Mutations of a minibinder against a bacterial VOC domain-containing protein

A tyrosine on a strand of the target, a bacterial VOC domain-containing protein, meets the binder with its ring, its hydroxyl group and its backbone. The binder, an 86-residue minibinder, lays its own third strand alongside. The structures and outcomes described here are all computed predictions, drawn from a model's assessment of the interface, and none is measured.

Target sequence: MILGMNHFTVIAENPQATMDFYTGMLGLKEGFRPDLGFPGAWLYGEDTRHAILHVYFDRPVPAQRAGVIDHMAFTAKGLREVKARFDAAGWKYDLRRQAGALWQLFCHDPNGAKVELDFDKAEEP

Starting binder sequence: GYTVTIKVKVKIKKNSVDVKIEVKDSDEEEPTYHEINFGNIKYDYERFPISTKNFIVYVKIEIEKDDDGNFTVTIELKVEEKDPNQ

The predicted pose of the binder on its target:
Amino acid sequence: MILGMNHFTVIAENPQATMDFYTGMLGLKEGFRPDLGFPGAWLYGEDTRHAILHVYFDRPVPAQRAGVIDHMAFTAKGLREVKARFDAAGWKYDLRRQAGALWQLFCHDPNGAKVELDFDKAEEP
Amino acid sequence: GYTVTIKVKVKIKKNSVDVKIEVKDSDEEEPTYHEINFGNIKYDYERFPISTKNFIVYVKIEIEKDDDGNFTVTIELKVEEKDPNQ
Repeated sequence: MILGMNHFTVIAENPQATMDFYTGMLGLKEGFRPDLGFPGAWLYGEDTRHAILHVYFDRPVPAQRAGVIDHMAFTAKGLREVKARFDAAGWKYDLRRQAGALWQLFCHDPNGAKVELDFDKAEEP
Repeated sequence: GYTVTIKVKVKIKKNSVDVKIEVKDSDEEEPTYHEINFGNIKYDYERFPISTKNFIVYVKIEIEKDDDGNFTVTIELKVEEKDPNQ
């Protein structure tokens, strides 16, 4: 029986750009990663006990960047700060909120992977 | 019947274009919000619906930056009422 989502893995076309995006822009933390015999990183949320995002460094990036998994979504906080970071970087995003619902910020990482950040409805952009 | 109010705000900065659209359905207490920041680009195009309780607003946005650095922003809005039986 599935108990919950454990992690996603992304292939980094540019490892440094990928790490700058997920750690510098979005606030994940690089942490413990066992010796798997190939280069990569494991990224942790603020209070997660396991890595929620794995990154492969030296794997060929598929020509087609979209698939049947349309995107991955993260629970996030600090909507105004994240929006300001995206604005300062000139990074394209789509921020939306249906009446009375939570905030959803959609963007693409440096590899073309679609990312959604979900913020509490009480936050202000 | 119900009415819909659409507010569009376009902010053009040195290195970005930001388009905010708020759609207020008279039958809802809060607006529906949509904001696209296009960043520093020469051309981009977006097409999407904004749905409220009684209305669908079909949005098209086109951004062009000429060789002199001037932005042209084109926005098309098509408003349709929802069929109350659907």

The tyrosine is Tyr93. Binder residues Tyr33, Glu35 and Asn37 form backbone hydrogen bonds with target residues Arg97, Leu95 and Tyr93, respectively. On one face of the paired strands, the side chains of Glu35 and Asn37 reach Lys83 and Asp87 in a target helix. On the other, binder His34 and Ile36 rest against target Asp94. Each step makes one mutation in the running best, initially the starting design, and is compared with it.

The first step changes Glu35 to Asp in the binder's third strand, and is predicted to diminish binding. Aspartate keeps the salt bridge to target Lys83 and the backbone bond to Leu95, but loses the hydrogen bond to Tyr93. Neighboring contacts also lapse, including the bond from binder Asn37 to target Asp87. Since the charge is unchanged, the extra reach of glutamate appears to matter, and Glu35 stays.

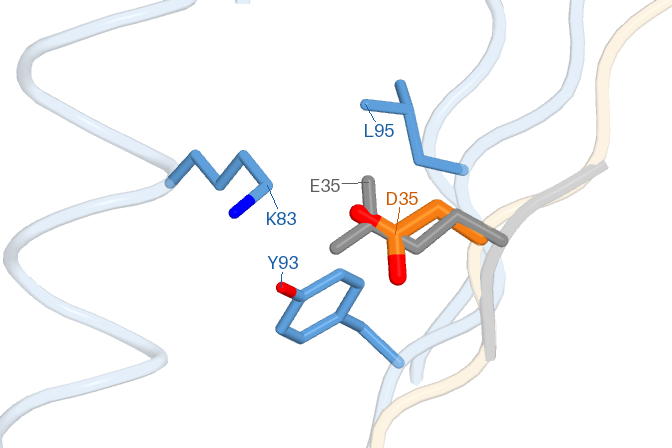
Glu35 to Asp, with the old side chain in gray, the new one in orange and target Lys83, Tyr93 and Leu95 in blue. In every panel, a dashed line is a polar contact in that particular model; the text counts only contacts that most of the models share.

Asp44 to Trp, in the binder's fourth strand, is disfavored by the calculation. The aspartate forms a salt bridge with Lys92 in a target loop, whereas the indole only lies against that lysine. Binder Glu46 also ends up near the like charge of target Asp94. Nonpolar contact seems a poor exchange for the ion pair.

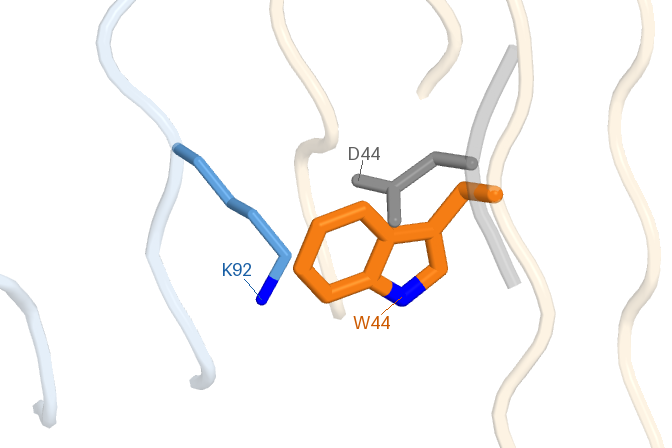
Asp44 to Trp, beside target Lys92.

With Asn37 to Lys, back in the third strand, the modelled interaction is about as strong as before. The hydrogen bond to target Asp87 becomes a salt bridge, and the contacts with Tyr93 persist. Binder Asp18 no longer sits near the like charge of Asp87, while binder His34 loses its packing against target Asp94. The new ion pair brings no evident net gain, so asparagine is retained.

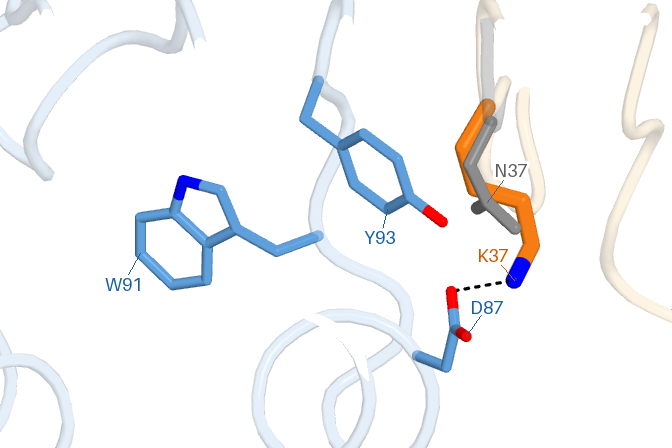
Asn37 to Lys, with target Asp87, Trp91 and Tyr93.

His34 to Arg, on the other face of the same strand, is predicted to boost binding. Both side chains lie against target Asp94 and Arg96, but arginine turns the hydrogen bond with Asp94 into a salt bridge. Binder Glu35 also settles against target Tyr93. These gains presumably outweigh the cost of a positive charge near Arg96. The Arg34 variant becomes the running best.

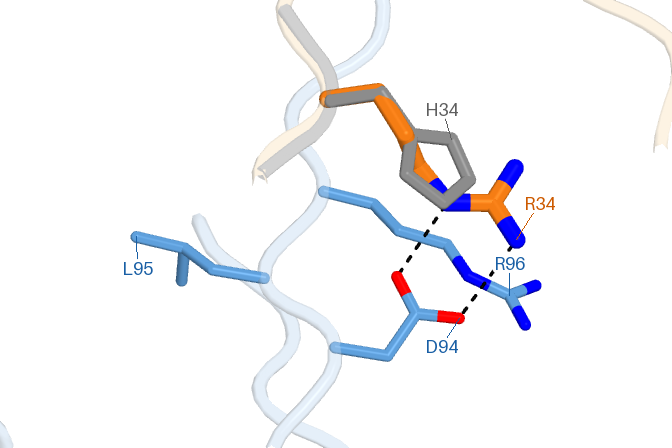
His34 to Arg, across from target Asp94, Leu95 and Arg96.

On this background, Asn37 to Gln leaves predicted binding essentially unchanged. The longer amide still touches target Asp87, but its hydrogen bonds now go to the backbone of Phe86 and Trp91. Elsewhere, binder Asp18 bonds to target Tyr93, and binder Phe38 meets target Lys92. The two polar arrangements seem to be of similar value, and the mutation is not carried forward.

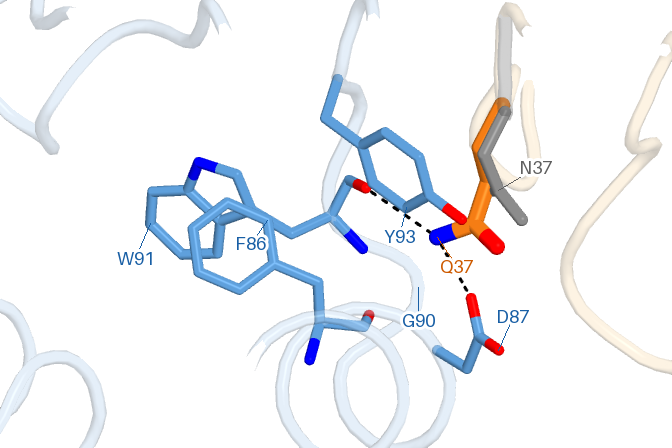
Asn37 to Gln, among target Phe86, Asp87, Gly90, Trp91 and Tyr93.

Glu35 to Arg reverses a charge in the third strand, and the modelled interaction gets much weaker. The backbone bond to target Leu95 survives, but the side chain gives up its hydrogen bond and packing with Tyr93. In place of the salt bridge, a positive group now lies against target Lys83. Together with the aspartate variant, this suggests that position 35 needs both negative charge and sufficient length.

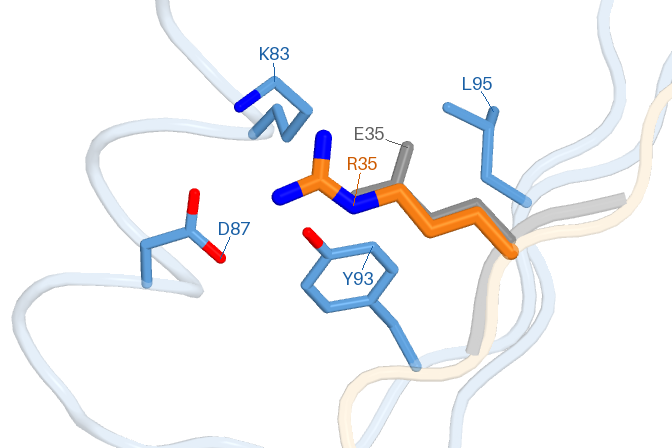
Glu35 to Arg, with target Lys83, Asp87, Tyr93 and Leu95.

Asn37 to Thr makes the design far less likely to bind, by the model. Threonine keeps the backbone pairing and packing with target Tyr93, and trades the hydrogen bond to Asp87 for one to the tyrosine. That trade hardly explains so large a loss, since glutamine also gives up the Asp87 bond. One possibility is that threonine, which branches at the beta carbon next to the backbone, has the less suitable shape.

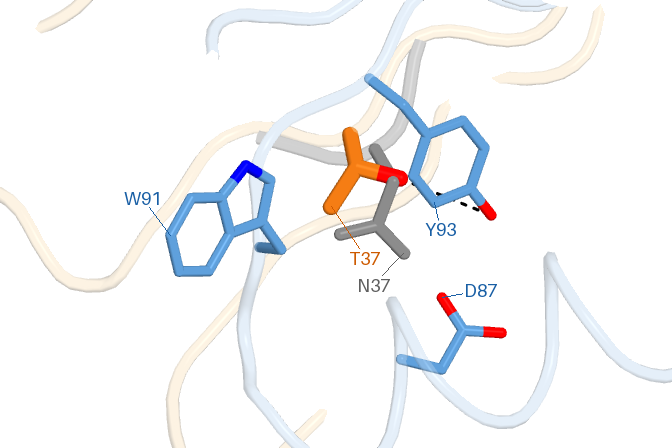
Asn37 to Thr, near target Asp87, Trp91 and Tyr93.

Thr32 to Asp, near the beginning of the binder's third strand, underperforms in silico. Threonine both rests against Gln98, in a target loop, and forms a hydrogen bond with it. Aspartate does neither, keeping only the bond to the backbone of Ala99, and the backbone of binder Ser51 loses its own bond to Gln98. The neutral hydroxyl and methyl groups of threonine appear to suit this loop better than a carboxylate.

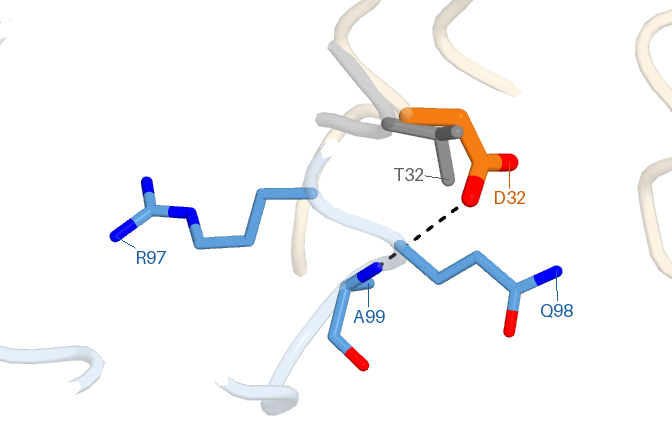
Thr32 to Asp, alongside target Arg97, Gln98 and Ala99.

Phe38 to Trp, toward the other end of that strand, is neither favored nor disfavored by the calculation. Phenylalanine only grazes target Lys92, and the larger indole makes fuller contact with it. Extra aromatic surface against this lysine seems to be worth little, and the running best keeps Phe38.

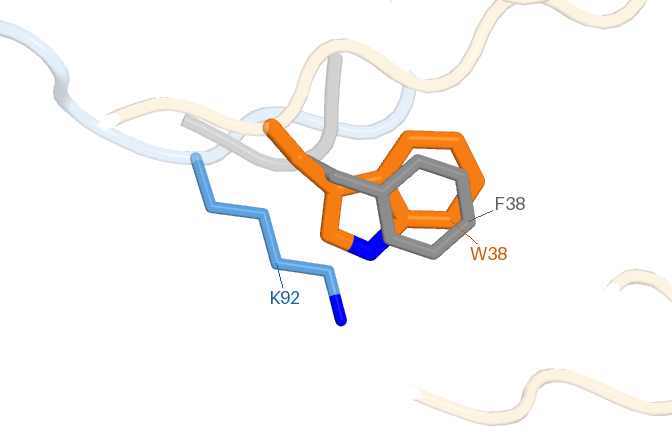
Phe38 to Trp, next to target Lys92.

Ile36 to Arg, also in the third strand, is predicted to diminish binding sharply. Arginine preserves the contact that isoleucine makes with target Asp94 and adds a salt bridge, while approaching the like charge of Arg96. Much the same pattern is favorable at position 34, so these contacts alone do not explain the result. With binder Arg34 already present, a second arginine may concentrate too much positive charge, or the strand may miss the strong beta-sheet preference of isoleucine.

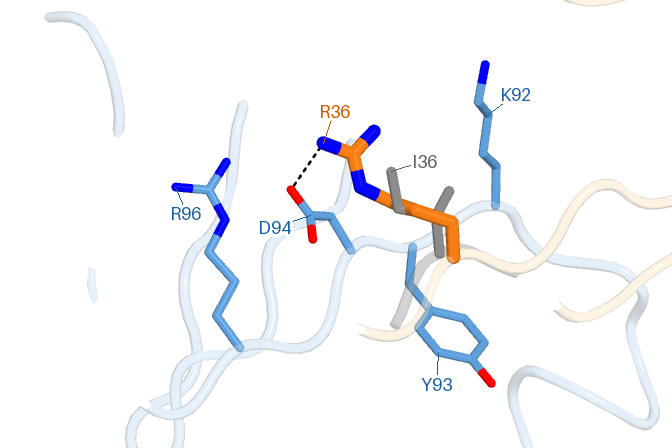
Ile36 to Arg, with target Lys92, Tyr93, Asp94 and Arg96.

The next step changes binder Arg34 to Tyr and is strongly disfavored by the calculation. The ring lies against target Arg96 without charge repulsion, but both the salt bridge and the packing with Asp94 disappear. Binder Glu35 also stops resting against target Tyr93. Engaging Asp94 is probably worth more than avoiding the charge of Arg96.

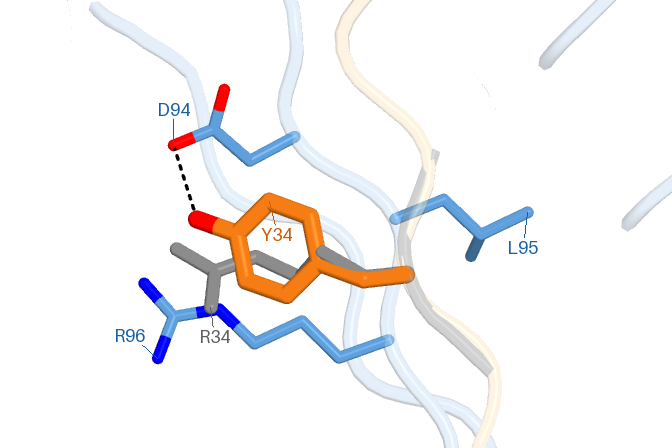
Arg34 to Tyr, opposite target Asp94, Leu95 and Arg96.

When Glu46 to Asp shortens an acid in the binder's fourth strand, the modelled interaction gets weaker. Glutamate reaches target Lys92 to form a salt bridge, while aspartate makes no lasting contact with the target. A new hydrogen bond from binder Asp18 to target Tyr93 does not make up the difference. As at position 35, the charge seems to need the longer side chain.

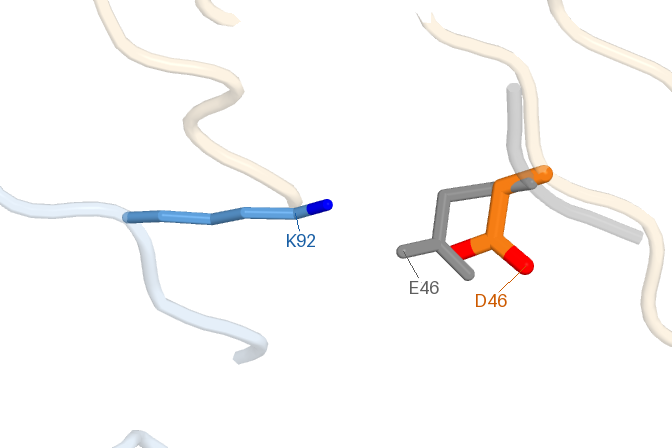
Glu46 to Asp, shown with target Lys92.

Asn37 to Ile underperforms in silico by a wide margin. Isoleucine touches target Asp87, Lys92 and Tyr93 and maintains the backbone pairing, but its side chain cannot form the hydrogen bond to Asp87. It shares a branched beta carbon with threonine. The similar outcomes of a polar and a nonpolar residue strengthen the inference that this shape is the difficulty.

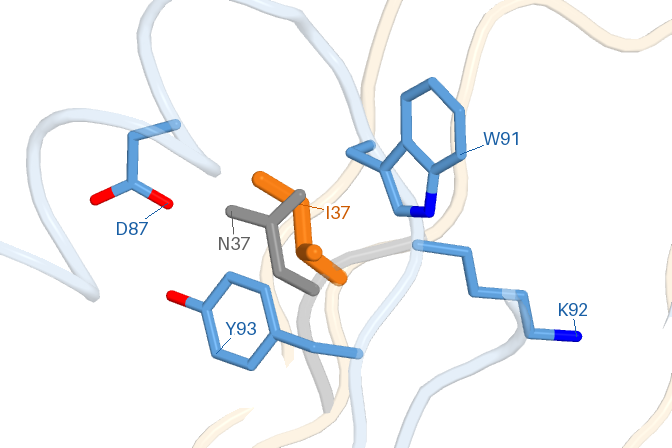
Asn37 to Ile, with target Asp87, Trp91, Lys92 and Tyr93.

Tyr45 to Ile, in the binder's fourth strand, makes the design more likely to bind, by the model. Neither residue has a persistent contact with the target, so the interface offers no direct explanation. Isoleucine is well suited to strands and may steady the segment that presents binder Asp44 and Glu46 to target Lys92, though this is conjecture. Ile45 joins Arg34 in the running best.

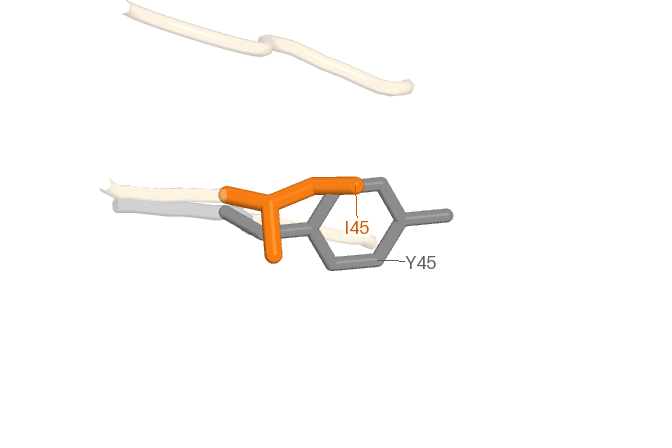
Tyr45 to Ile, with no target residue close enough to be drawn.

Asn37 to Ile is now tried with Ile45 in place, and is again predicted to diminish binding greatly. The backbone bond and packing with target Tyr93 remain, but the hydrogen bond to Asp87 goes, as does a backbone bond between binder Asn40 and target Gly90. A large penalty on both backgrounds points to a local mismatch at position 37.

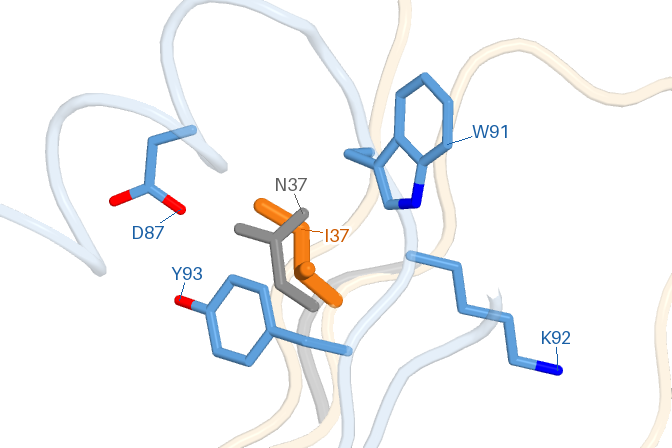
Asn37 to Ile in the Ile45 design, near target Asp87, Trp91, Lys92 and Tyr93.

Arg34 to Tyr, repeated on the same running best, underperforms in silico. This time tyrosine touches both target Asp94 and Arg96 and forms hydrogen bonds with them. The salt bridge is still forfeited, however, and binder Glu35 loses its hydrogen bond and packing with target Tyr93. Neutral hydrogen bonds appear to be an incomplete substitute for the ion pair, and Arg34 stays.

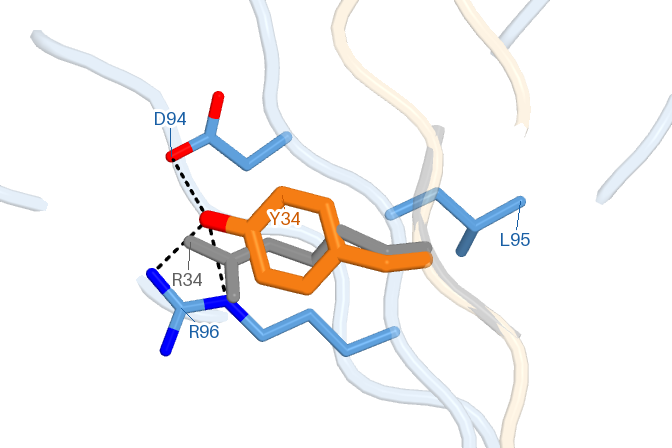
Arg34 to Tyr in the Ile45 design, with target Asp94, Leu95 and Arg96.

Asn37 to Phe is favored by the calculation. The hydrogen bond to target Asp87 is lost, but the ring nestles against Asp87, Gly90, Trp91 and Tyr93, where the helix turns toward the strand, and the backbone pairing holds. Binder Asn40 exchanges its backbone bond with target Gly90 for a hydrogen bond to the backbone of Ala89. A flat ring on an unbranched beta carbon plausibly fills this corner in a way that isoleucine cannot. Phe37 is carried forward.

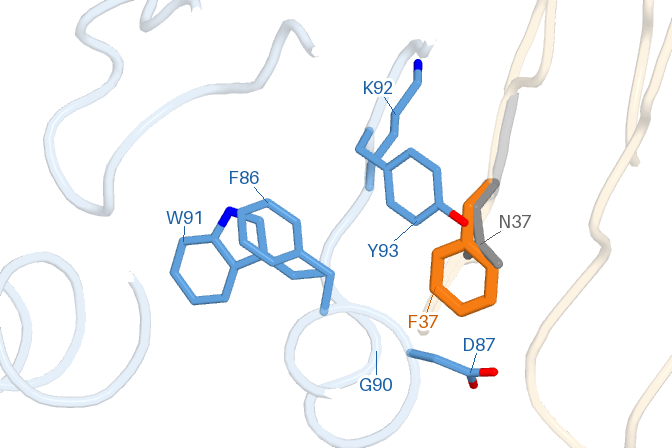
Asn37 to Phe, among target Phe86, Asp87, Gly90, Trp91, Lys92 and Tyr93.

The best design overall combines His34 to Arg, Asn37 to Phe and Tyr45 to Ile. It far outperforms the starting design in silico, and its interface is predicted with confidence.

Final binder sequence: GYTVTIKVKVKIKKNSVDVKIEVKDSDEEEPTYREIFFGNIKYDIERFPISTKNFIVYVKIEIEKDDDGNFTVTIELKVEEKDPNQ

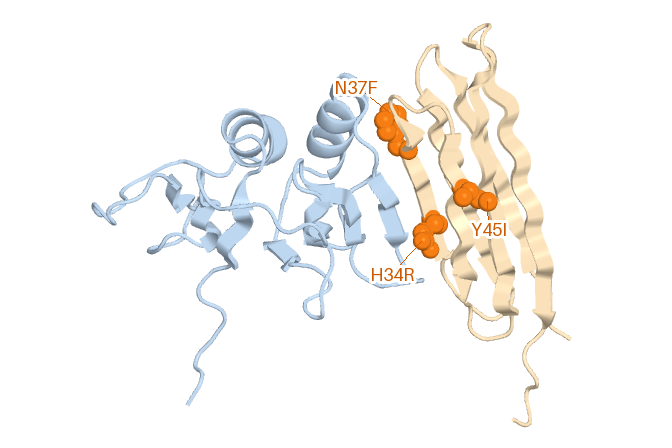
The whole final complex, with the target in pale blue, the binder in pale orange and the side chains that differ from the start as orange spheres.

Against this target, the predictions favor a binder strand that pairs with the target backbone from Tyr93 to Arg97 through positions 33, 35 and 37. On one face they favor glutamate at 35, long enough to engage both target Lys83 and Tyr93, and phenylalanine at 37, in the corner between helix and strand. Binder Tyr33 covers target Leu95 and Trp103, although no step tests it. On the other face they favor threonine at 32 for target Gln98, and arginine at 34 with isoleucine at 36 for target Asp94. In the fourth strand, the preferred arrangement is aspartate at 44 and glutamate at 46, both paired with target Lys92, with isoleucine between them.

The predictions disfavor shortened acids at 35 and 46, arginine at 35 or at 36 beside Arg34, aspartate at 32, aromatic replacements for the salt bridges at 34 and 44, and beta-branched side chains at 37. An added ion pair at 37 or a larger ring at 38 leaves predicted binding about the same, so a new contact is best judged by how its length, shape and charge suit the residues around it.